Client: The target is a YbaK/aminoacyl-tRNA synthetase-associated domain-containing protein from the Terrabacteria group.

Target sequence: MVIRISEELNKLEINYEIMDIDPKYSDTKEFCEKYSINPENAINSLLITSKNAIPKYVMTVIQATRRIDVNHKLKNLTGFKRLSFADSEKTKNITGMELGAVTPFGLQEMNISLYVDAPIMNLDYIILGGGVRSQKIKTTPEIFKKIQYCLISDISQ

Starting minibinder: GLSEEEFALRSFLQFERLLRSSGFRNTEAQIYSAMKKFLFNILLDDSDDDDETEEDEKKAERYAKKYTKIFFRRYQA

The two are predicted to dock like this:
């Protein structure tokens, strides 16, 4: 898992930093409080499922201070008839990641497209889940311009 | 009802409107990738089962190539 993420990040030739953290504080609110991080720079990655008999999945990326417009904006960008957030069990089964640890990176081989909320692109740095609860990734939003299965658009309320 | 071409065009216009509202300029590869998946999902709107076919995928790809080119010619510097 971590090796696959590092391989993708290195191929993108963007500077990033791995932050080692206490897994007790991996959930975004607790992380920001413990490590004195501005919540506007803390990024949640949230798996979305289609409500089909054979479900499809996309990953969404949004600031901790914002909420995804699932029923209008995201629905109309993905083409799914009906969609919802995947629960923690489904997220772990599909991605191999626990809540608090979910990363948008390393998903290309799972055929999971990435939708990034446009305001993120105005930040000078971002901090995201690192795939395991003991790590976060600090980088810049420029990384999303380099991911071909990524679409940057207005997906928040 | 709508012909396939009319349905694809209407679907593209909805997708384009959302993309433009963000003001962000995705790369052509990003637009193509997302548009292909969007069109694929829309063209399978009436399916309850795993009757997704290679034909539906090829169809989505043809429309995605066409509309990505139109999008970049018309709405991006």
């Amino acid at each position: 898992m971590v090796i696959r993420i590092s391989e993708e990040l290195n191929k993108l030739e963007i500077n990033y930093e791995i932050m080692d953290i206490d897994p007790k504080y991996s959930d975004t609110k607790e992380f920001c409080e413990k490590y004195s991080i501005n919540p506007e720079n803390a990024i949640n990655s949230l798996l979305i499922t289609s409500k089909n008999a054979i479900p499809k999945y996309v990953m969404t990326v949004i600031q901790a201070t914002r909420r995804i417009d699932v029923n209008h904006k995201l629905k109309n960008l993905t083409g799914f008839k009906r969609l919802s957030f995947a629960d923690s069990e489904k997220t772990k089964n599909i991605t191999g990641m626990e809540l608090g640890a979910v990363t948008p990176f390393g998903l290309q081989e799972m055929n999971i497209s990435l939708y990034v909320d446009a305001p993120i692109m105005n930040l000078d740095y971002i901090i995201l889940g690192g795939g395991v609860r003991s790590q976060k990734i600090k980088t810049t939003p420029e990384i999303f311009k380099k991911i071909q299965y990524c679409l940057i658009s207005d997906i928040s309320q | 009802g709508l012909s396939e071409e009319e349905f694809a065009l209407r679907s593209f216009l909805q997708f384009e409107r959302l993309l433009r509202s963000s003001g962000f300029r995705n790369t052509e590869a990003q637009i193509y990738s997302a548009m292909k998946k969007f069109l694929f999902n829309i063209l399978l709107d009436d399916s309850d089962d795993d009757d997704e076919t290679e034909e539906d995928e090829k169809k989505a790809e043809r429309y995605a190539k066409k509309y990505t080119k139109i999008f970049f010619r018309r709405y991006q510097a």

Consultant: All structures and outcomes here are computed, and none has been tested by experiment.

Client: The first step mutates the binder with L18I/F24Y/N26D/L44I. What happens?

Consultant: The predicted effect is strongly negative, and the binder cannot be placed reliably. Originally, its helix 1 residue L18 rests against target N76 and L77, while L44 only grazes target K56. In the binder's loop, F24 contacts target M121, K145 and I152, and N26 hydrogen-bonds to the I152 backbone. No single mutation can be blamed. The starting design remains the current lead.

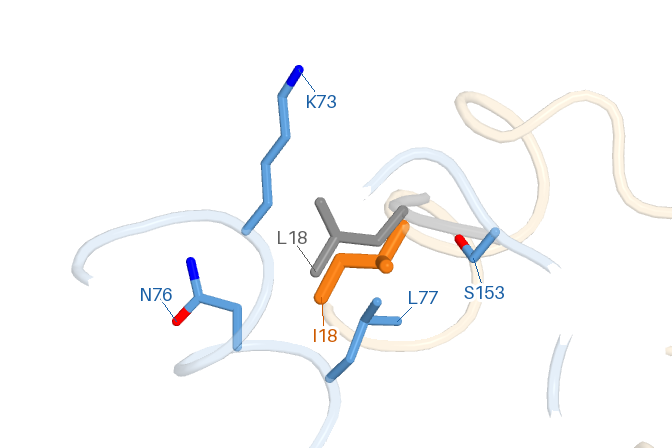
L18I overlaid on the lead's pose near target K73, N76, L77 and S153, with the old side chain gray, the new one orange and target residues blue. These views use one predicted model apiece and draw its polar contacts as dashes; a bond that most other predictions lack is treated as absent in the text.

Client: What about F15I/L18N/F24S/K37T?

Consultant: The prediction is essentially level, so the lead stays. In helix 1, binder I15 touches target L77 instead of L151, and N18 bonds to the target's D154 backbone. Binder S24 loses target M121 and K145 but bonds to the I152 backbone, while T37 in helix 2 keeps the bond to target S113 and drops N111. New polar contacts may offset the lost packing.

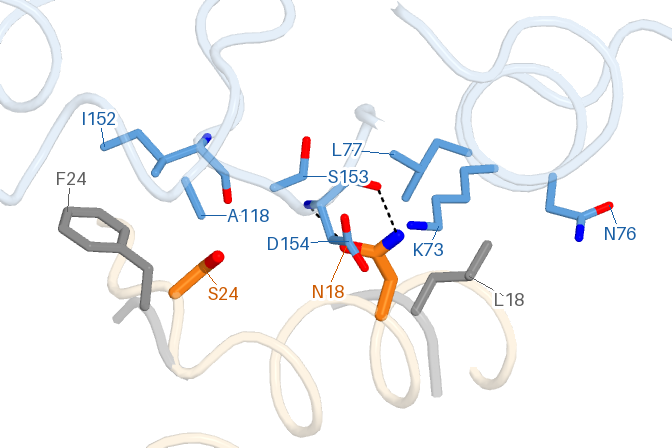
L18N and F24S with target N76, L77, I152 and D154.

Client: And N41V/D50V?

Consultant: The modelled interaction hardly changes, and neither is kept. Binder V41, in helix 2, still sits against target G79 and F80, but cannot make asparagine's hydrogen bonds to target K56 and the T78 backbone. Those bonds therefore look dispensable. Binder loop position 50 loses only a faint contact with target I54.

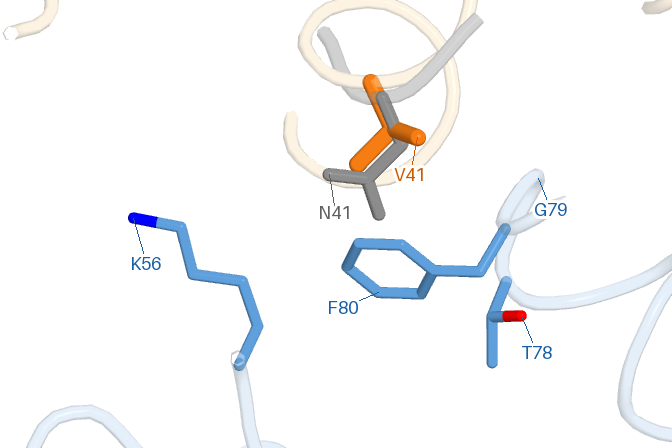
N41V with target K56, T78, G79 and F80.

Client: How does F24Y/N26I fare?

Consultant: It comes out far behind in the prediction, with no dependable pose. Tyrosine adds a hydroxyl to the binder ring beside target M121, and isoleucine removes the amide beside the target's I152 backbone. Both this step and the first alter these loop positions together, so their effects are entangled.

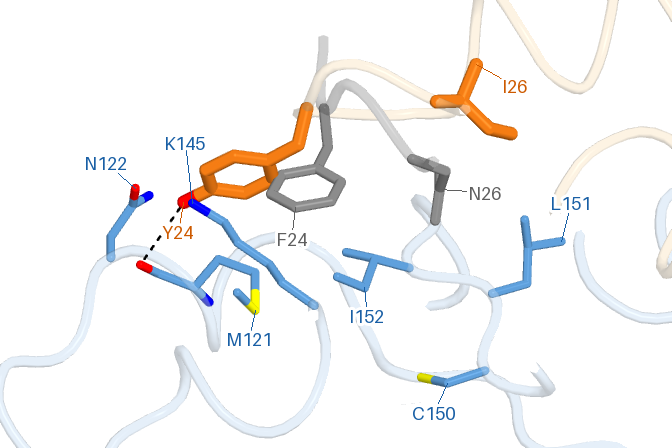
F24Y and N26I with target M121, K145, L151 and I152.

Client: Next is N26Q/Q30A/S33D/D46W.

Consultant: The calculation shows no real preference, leaving the lead in place. Binder Q26 retains an amide and the bond to the target's I152 backbone. In helix 2, A30 gives up glutamine's bonds to the backbone of target F144, I147 and C150. Binder D33 gains contact with target Y149, and E52 a bond to target N52, perhaps compensating. Binder W46 finds no lasting partner.

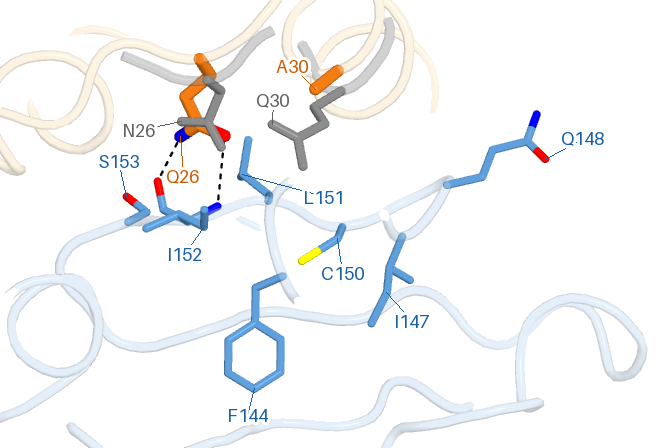
Q30A and N26Q with target F144, I147, C150 and I152.

Client: What does L19P/A29V/Q30A/E52M do?

Consultant: It is heavily disfavored by the calculation, and no trustworthy pose emerges. In the lead, binder L19 lies against target L151, A29 meets target Q148, and E52 brushes target K56. Since Q30A was just tolerated in other company, I suspect the proline, which would disrupt helix 1, though it is not tested alone.

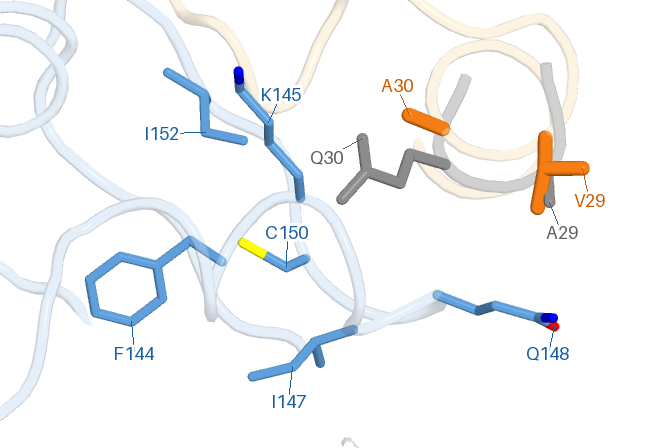
Q30A and A29V overlaid on the lead's pose, with target F144, I147, Q148 and C150.

Client: And F15E/T27S/K37R/I42S?

Consultant: The modelled interaction gets weaker. Binder E15 leaves target L151, plausibly because a charge suits that greasy side chain poorly, and nearby L18 loses target N76 and L77. Binder S42 mostly withdraws from target G79, and S27 loses a marginal contact with K145. Bonds from binder R37 to target S113 and Y115, and a salt bridge from binder D46 to target R82, apparently fail to compensate.

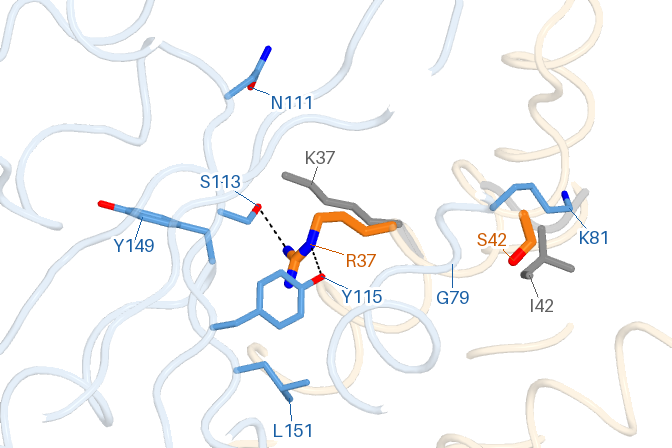
K37R and I42S with target G79, K81, S113 and Y115.

Client: What comes of L18A/Q76F?

Consultant: The predicted effect is neutral, and the lead stands. Binder A18 keeps target L77 but loses N76, while binder S21 picks up a bond to target D154. A large hydrophobic side chain seems unnecessary at 18. Binder position 76, in helix 3, makes no sustained contact either way.

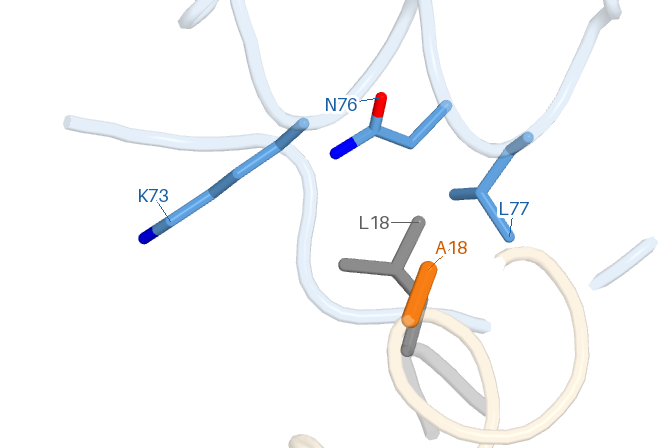
L18A with target K73, N76 and L77.

Client: How about Q30N/F38I?

Consultant: This pair falls far behind in the prediction, without a reliable placement. Asparagine shortens binder position 30's reach toward the target backbone, and isoleucine replaces the binder ring against target G79 with a branched side chain less suited to a helix. Lost reach alone is an incomplete explanation, given that alanine at 30 was once tolerated.

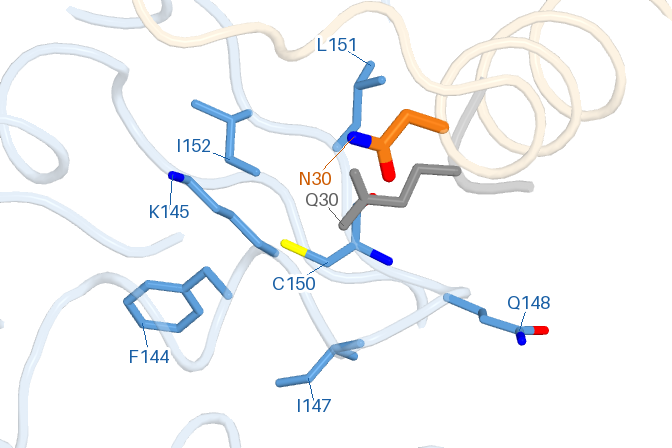
Q30N overlaid on the lead's pose, with target F144, I147, Q148 and C150.

Client: Then L19F/N26S/Q30S/D46N?

Consultant: The predicted effect is sharply negative. Binder F19 still meets target L151. Binder S26 keeps the bond to the target's I152 backbone but no longer nestles against that residue, and S30 bonds only to target C150, losing F144 and I147. Binder A29 also loses target Q148, and N46 is disengaged. Shrinking both amides may loosen the fit, but the contacts do not fully explain so large a drop.

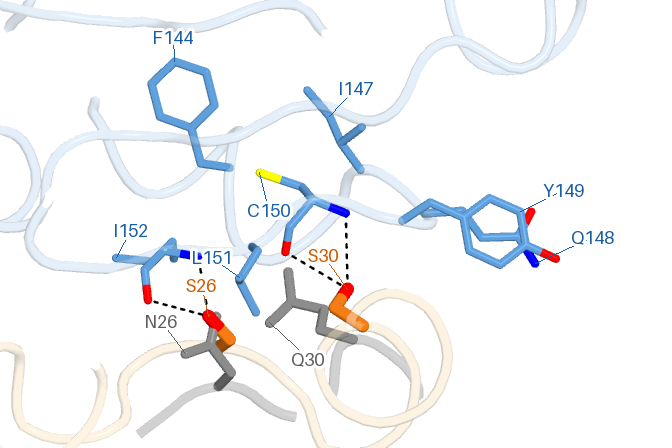
Q30S and N26S with target F144, I147, C150 and I152.

Client: What is the result for N26T/N41T?

Consultant: The calculation strongly disfavors it and yields no convincing pose. Both binder amides become short, branched alcohols, one facing target I152 and the other T78 through F80. Because the similarly shaped valine was tolerated at 41, position 26 is the likelier cause.

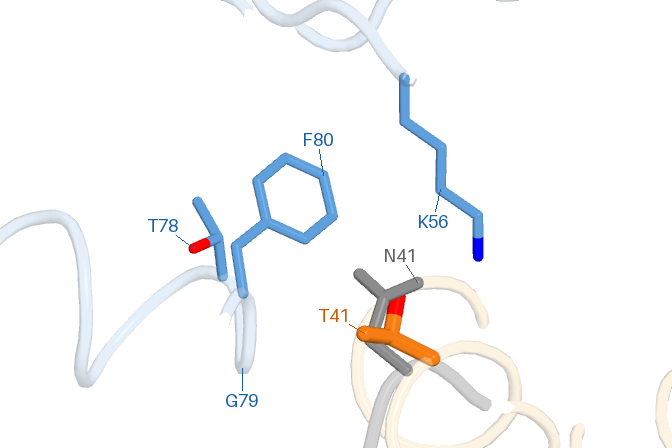
N41T with target K56, T78, G79 and F80.

Client: And S22D/F24Y?

Consultant: It finishes about even in the prediction and is not adopted. Binder D22, in helix 1, trades contact with target S153 for A118 and a bond to the D154 backbone. Binder Y24 loses phenylalanine's contacts, while R25 bonds to the target's A118 backbone. Tyrosine can thus be tolerated, which casts more suspicion on position 26 in the earlier steps containing F24Y.

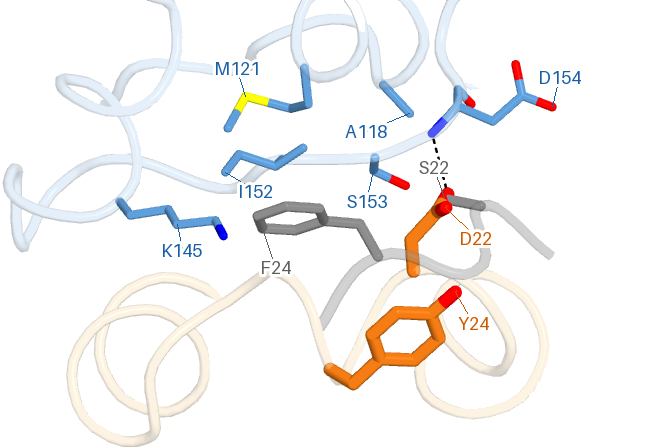
S22D and F24Y with target A118, M121, I152 and D154.

Client: What about S33N/L43F?

Consultant: It comes out ahead in the prediction and becomes the current lead. Binder S33 only skimmed target Q148 and Y149, whereas the longer N33 hydrogen-bonds to the Q148 backbone. Position 43 has no stable target contact before or after. Elsewhere, binder E52 bonds to target N52, and binder E57 forms a salt bridge with target K56. The new amide bond is a plausible contributor, but F43 could act indirectly.

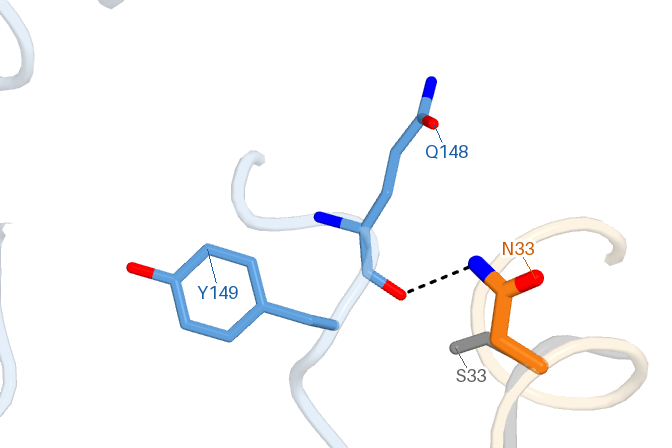
S33N with target Q148 and Y149.

Client: On that lead, what does L18T/A29E/F38M/D48E give?

Consultant: The modelled interaction gets stronger, and all four carry forward into the current lead. Binder T18 keeps leucine's contacts with target K73 and L77, adds a hydrogen bond to N76, and bonds through its own backbone to S153. A small polar side chain seems suited to this partly polar patch. Flexible binder M38 lies along target L77, T78 and G79, where phenylalanine met N76 and G79. Binder E29 still touches target Q148, and position 48 stays unengaged. The credit cannot be divided among them.

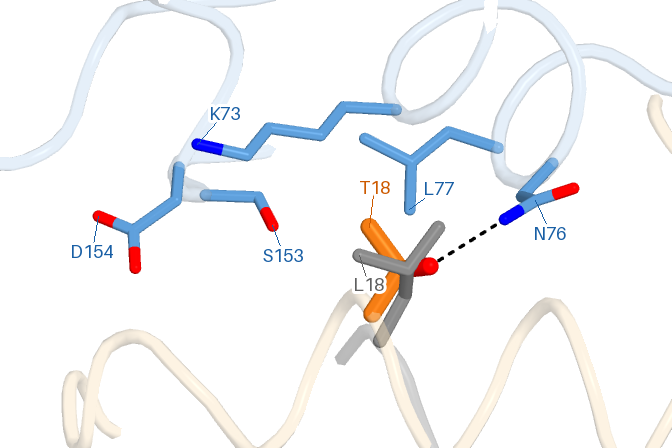
L18T with target K73, N76, L77 and S153.

Client: And F15G/N26M/A34W/E52L?

Consultant: The modelled interaction gets much weaker. Binder G15 gives up the ring that covered target L77 and L151, and M26 loses the bond to the target's I152 backbone. Binder L52 forfeits the bond to target N52 and a salt bridge with K56. Bulky binder W34 reaches beyond target L151 to L77 and Y115, but T18 loses target K73 and its N76 bond, suggesting that helix 1 is disturbed.

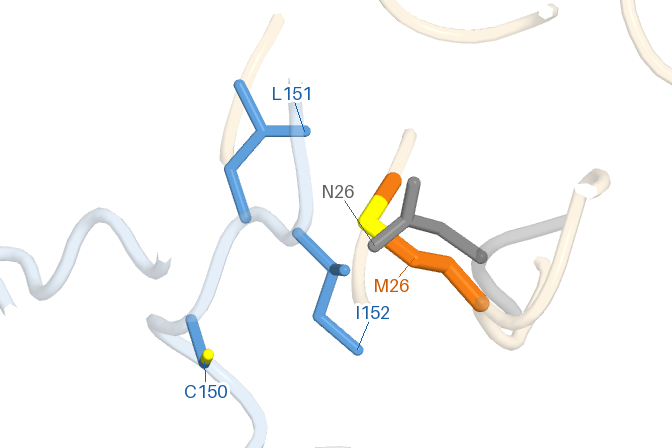
N26M with target C150, L151 and I152.

Client: What happens with Q14D/F24Y/E29S/K37Q?

Consultant: The prediction barely moves, so the lead is retained. Binder D14 still touches target N76, and Y24 this time preserves the contacts with target M121, K145 and I152. Binder S29 largely lets go of target Q148, while position 37 is marginal before and after.

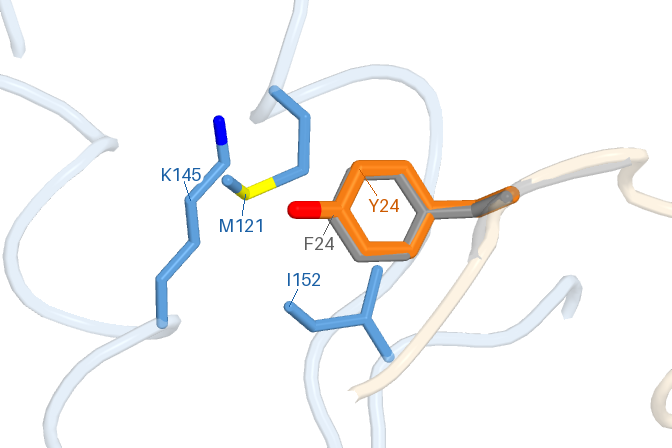
F24Y with target M121, K145 and I152.

Client: Which design is best overall?

Consultant: The one combining S33N/L43F with L18T/A29E/F38M/D48E. It comes out far ahead of the start in the prediction, with a confidently modelled interface.

Final sequence: GLSEEEFALRSFLQFERTLRSSGFRNTEEQIYNAMKKMLFNIFLDDSEDDDETEEDEKKAERYAKKYTKIFFRRYQA

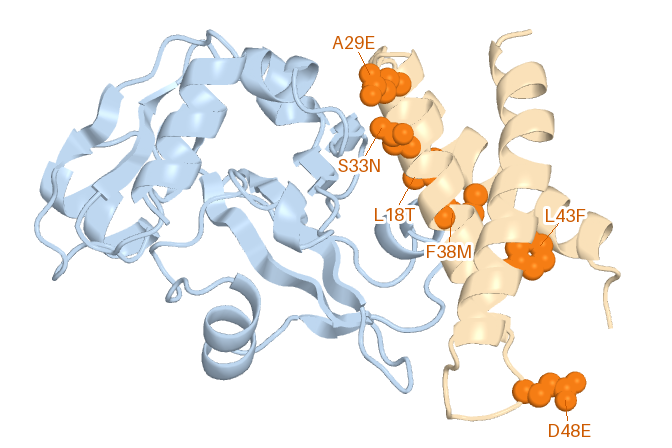
The final complex, with the target pale blue, the binder pale orange and side chains that differ from the start as orange spheres.

Client: So what does this target want from a binder?

Consultant: The predictions favor hydrophobic cover for target L77 and L151, supplied by binder F15, L19, A34 and M38, with F24 against target M121 and I152. They also favor amides at binder 26, 30 and 33, bonding to the target backbone at I152, F144, I147 and Q148. Position 26 looks the most demanding: only glutamine replaces asparagine without a predicted loss, although every substitution comes with other mutations.

Around this core, the favored design has a small polar threonine at binder 18 beside target N76, binder N41 and I42 against target G79, and acidic binder E52 and E57 near target K56. Binder positions 24, 37 and 41 tolerate some variation.

The calculation disfavors combinations that put charge or glycine at binder 15, proline at 19, or aspartate, isoleucine, serine, threonine or methionine at 26. Shortening Q30 and enlarging A34 also look risky, though none of these effects is isolated.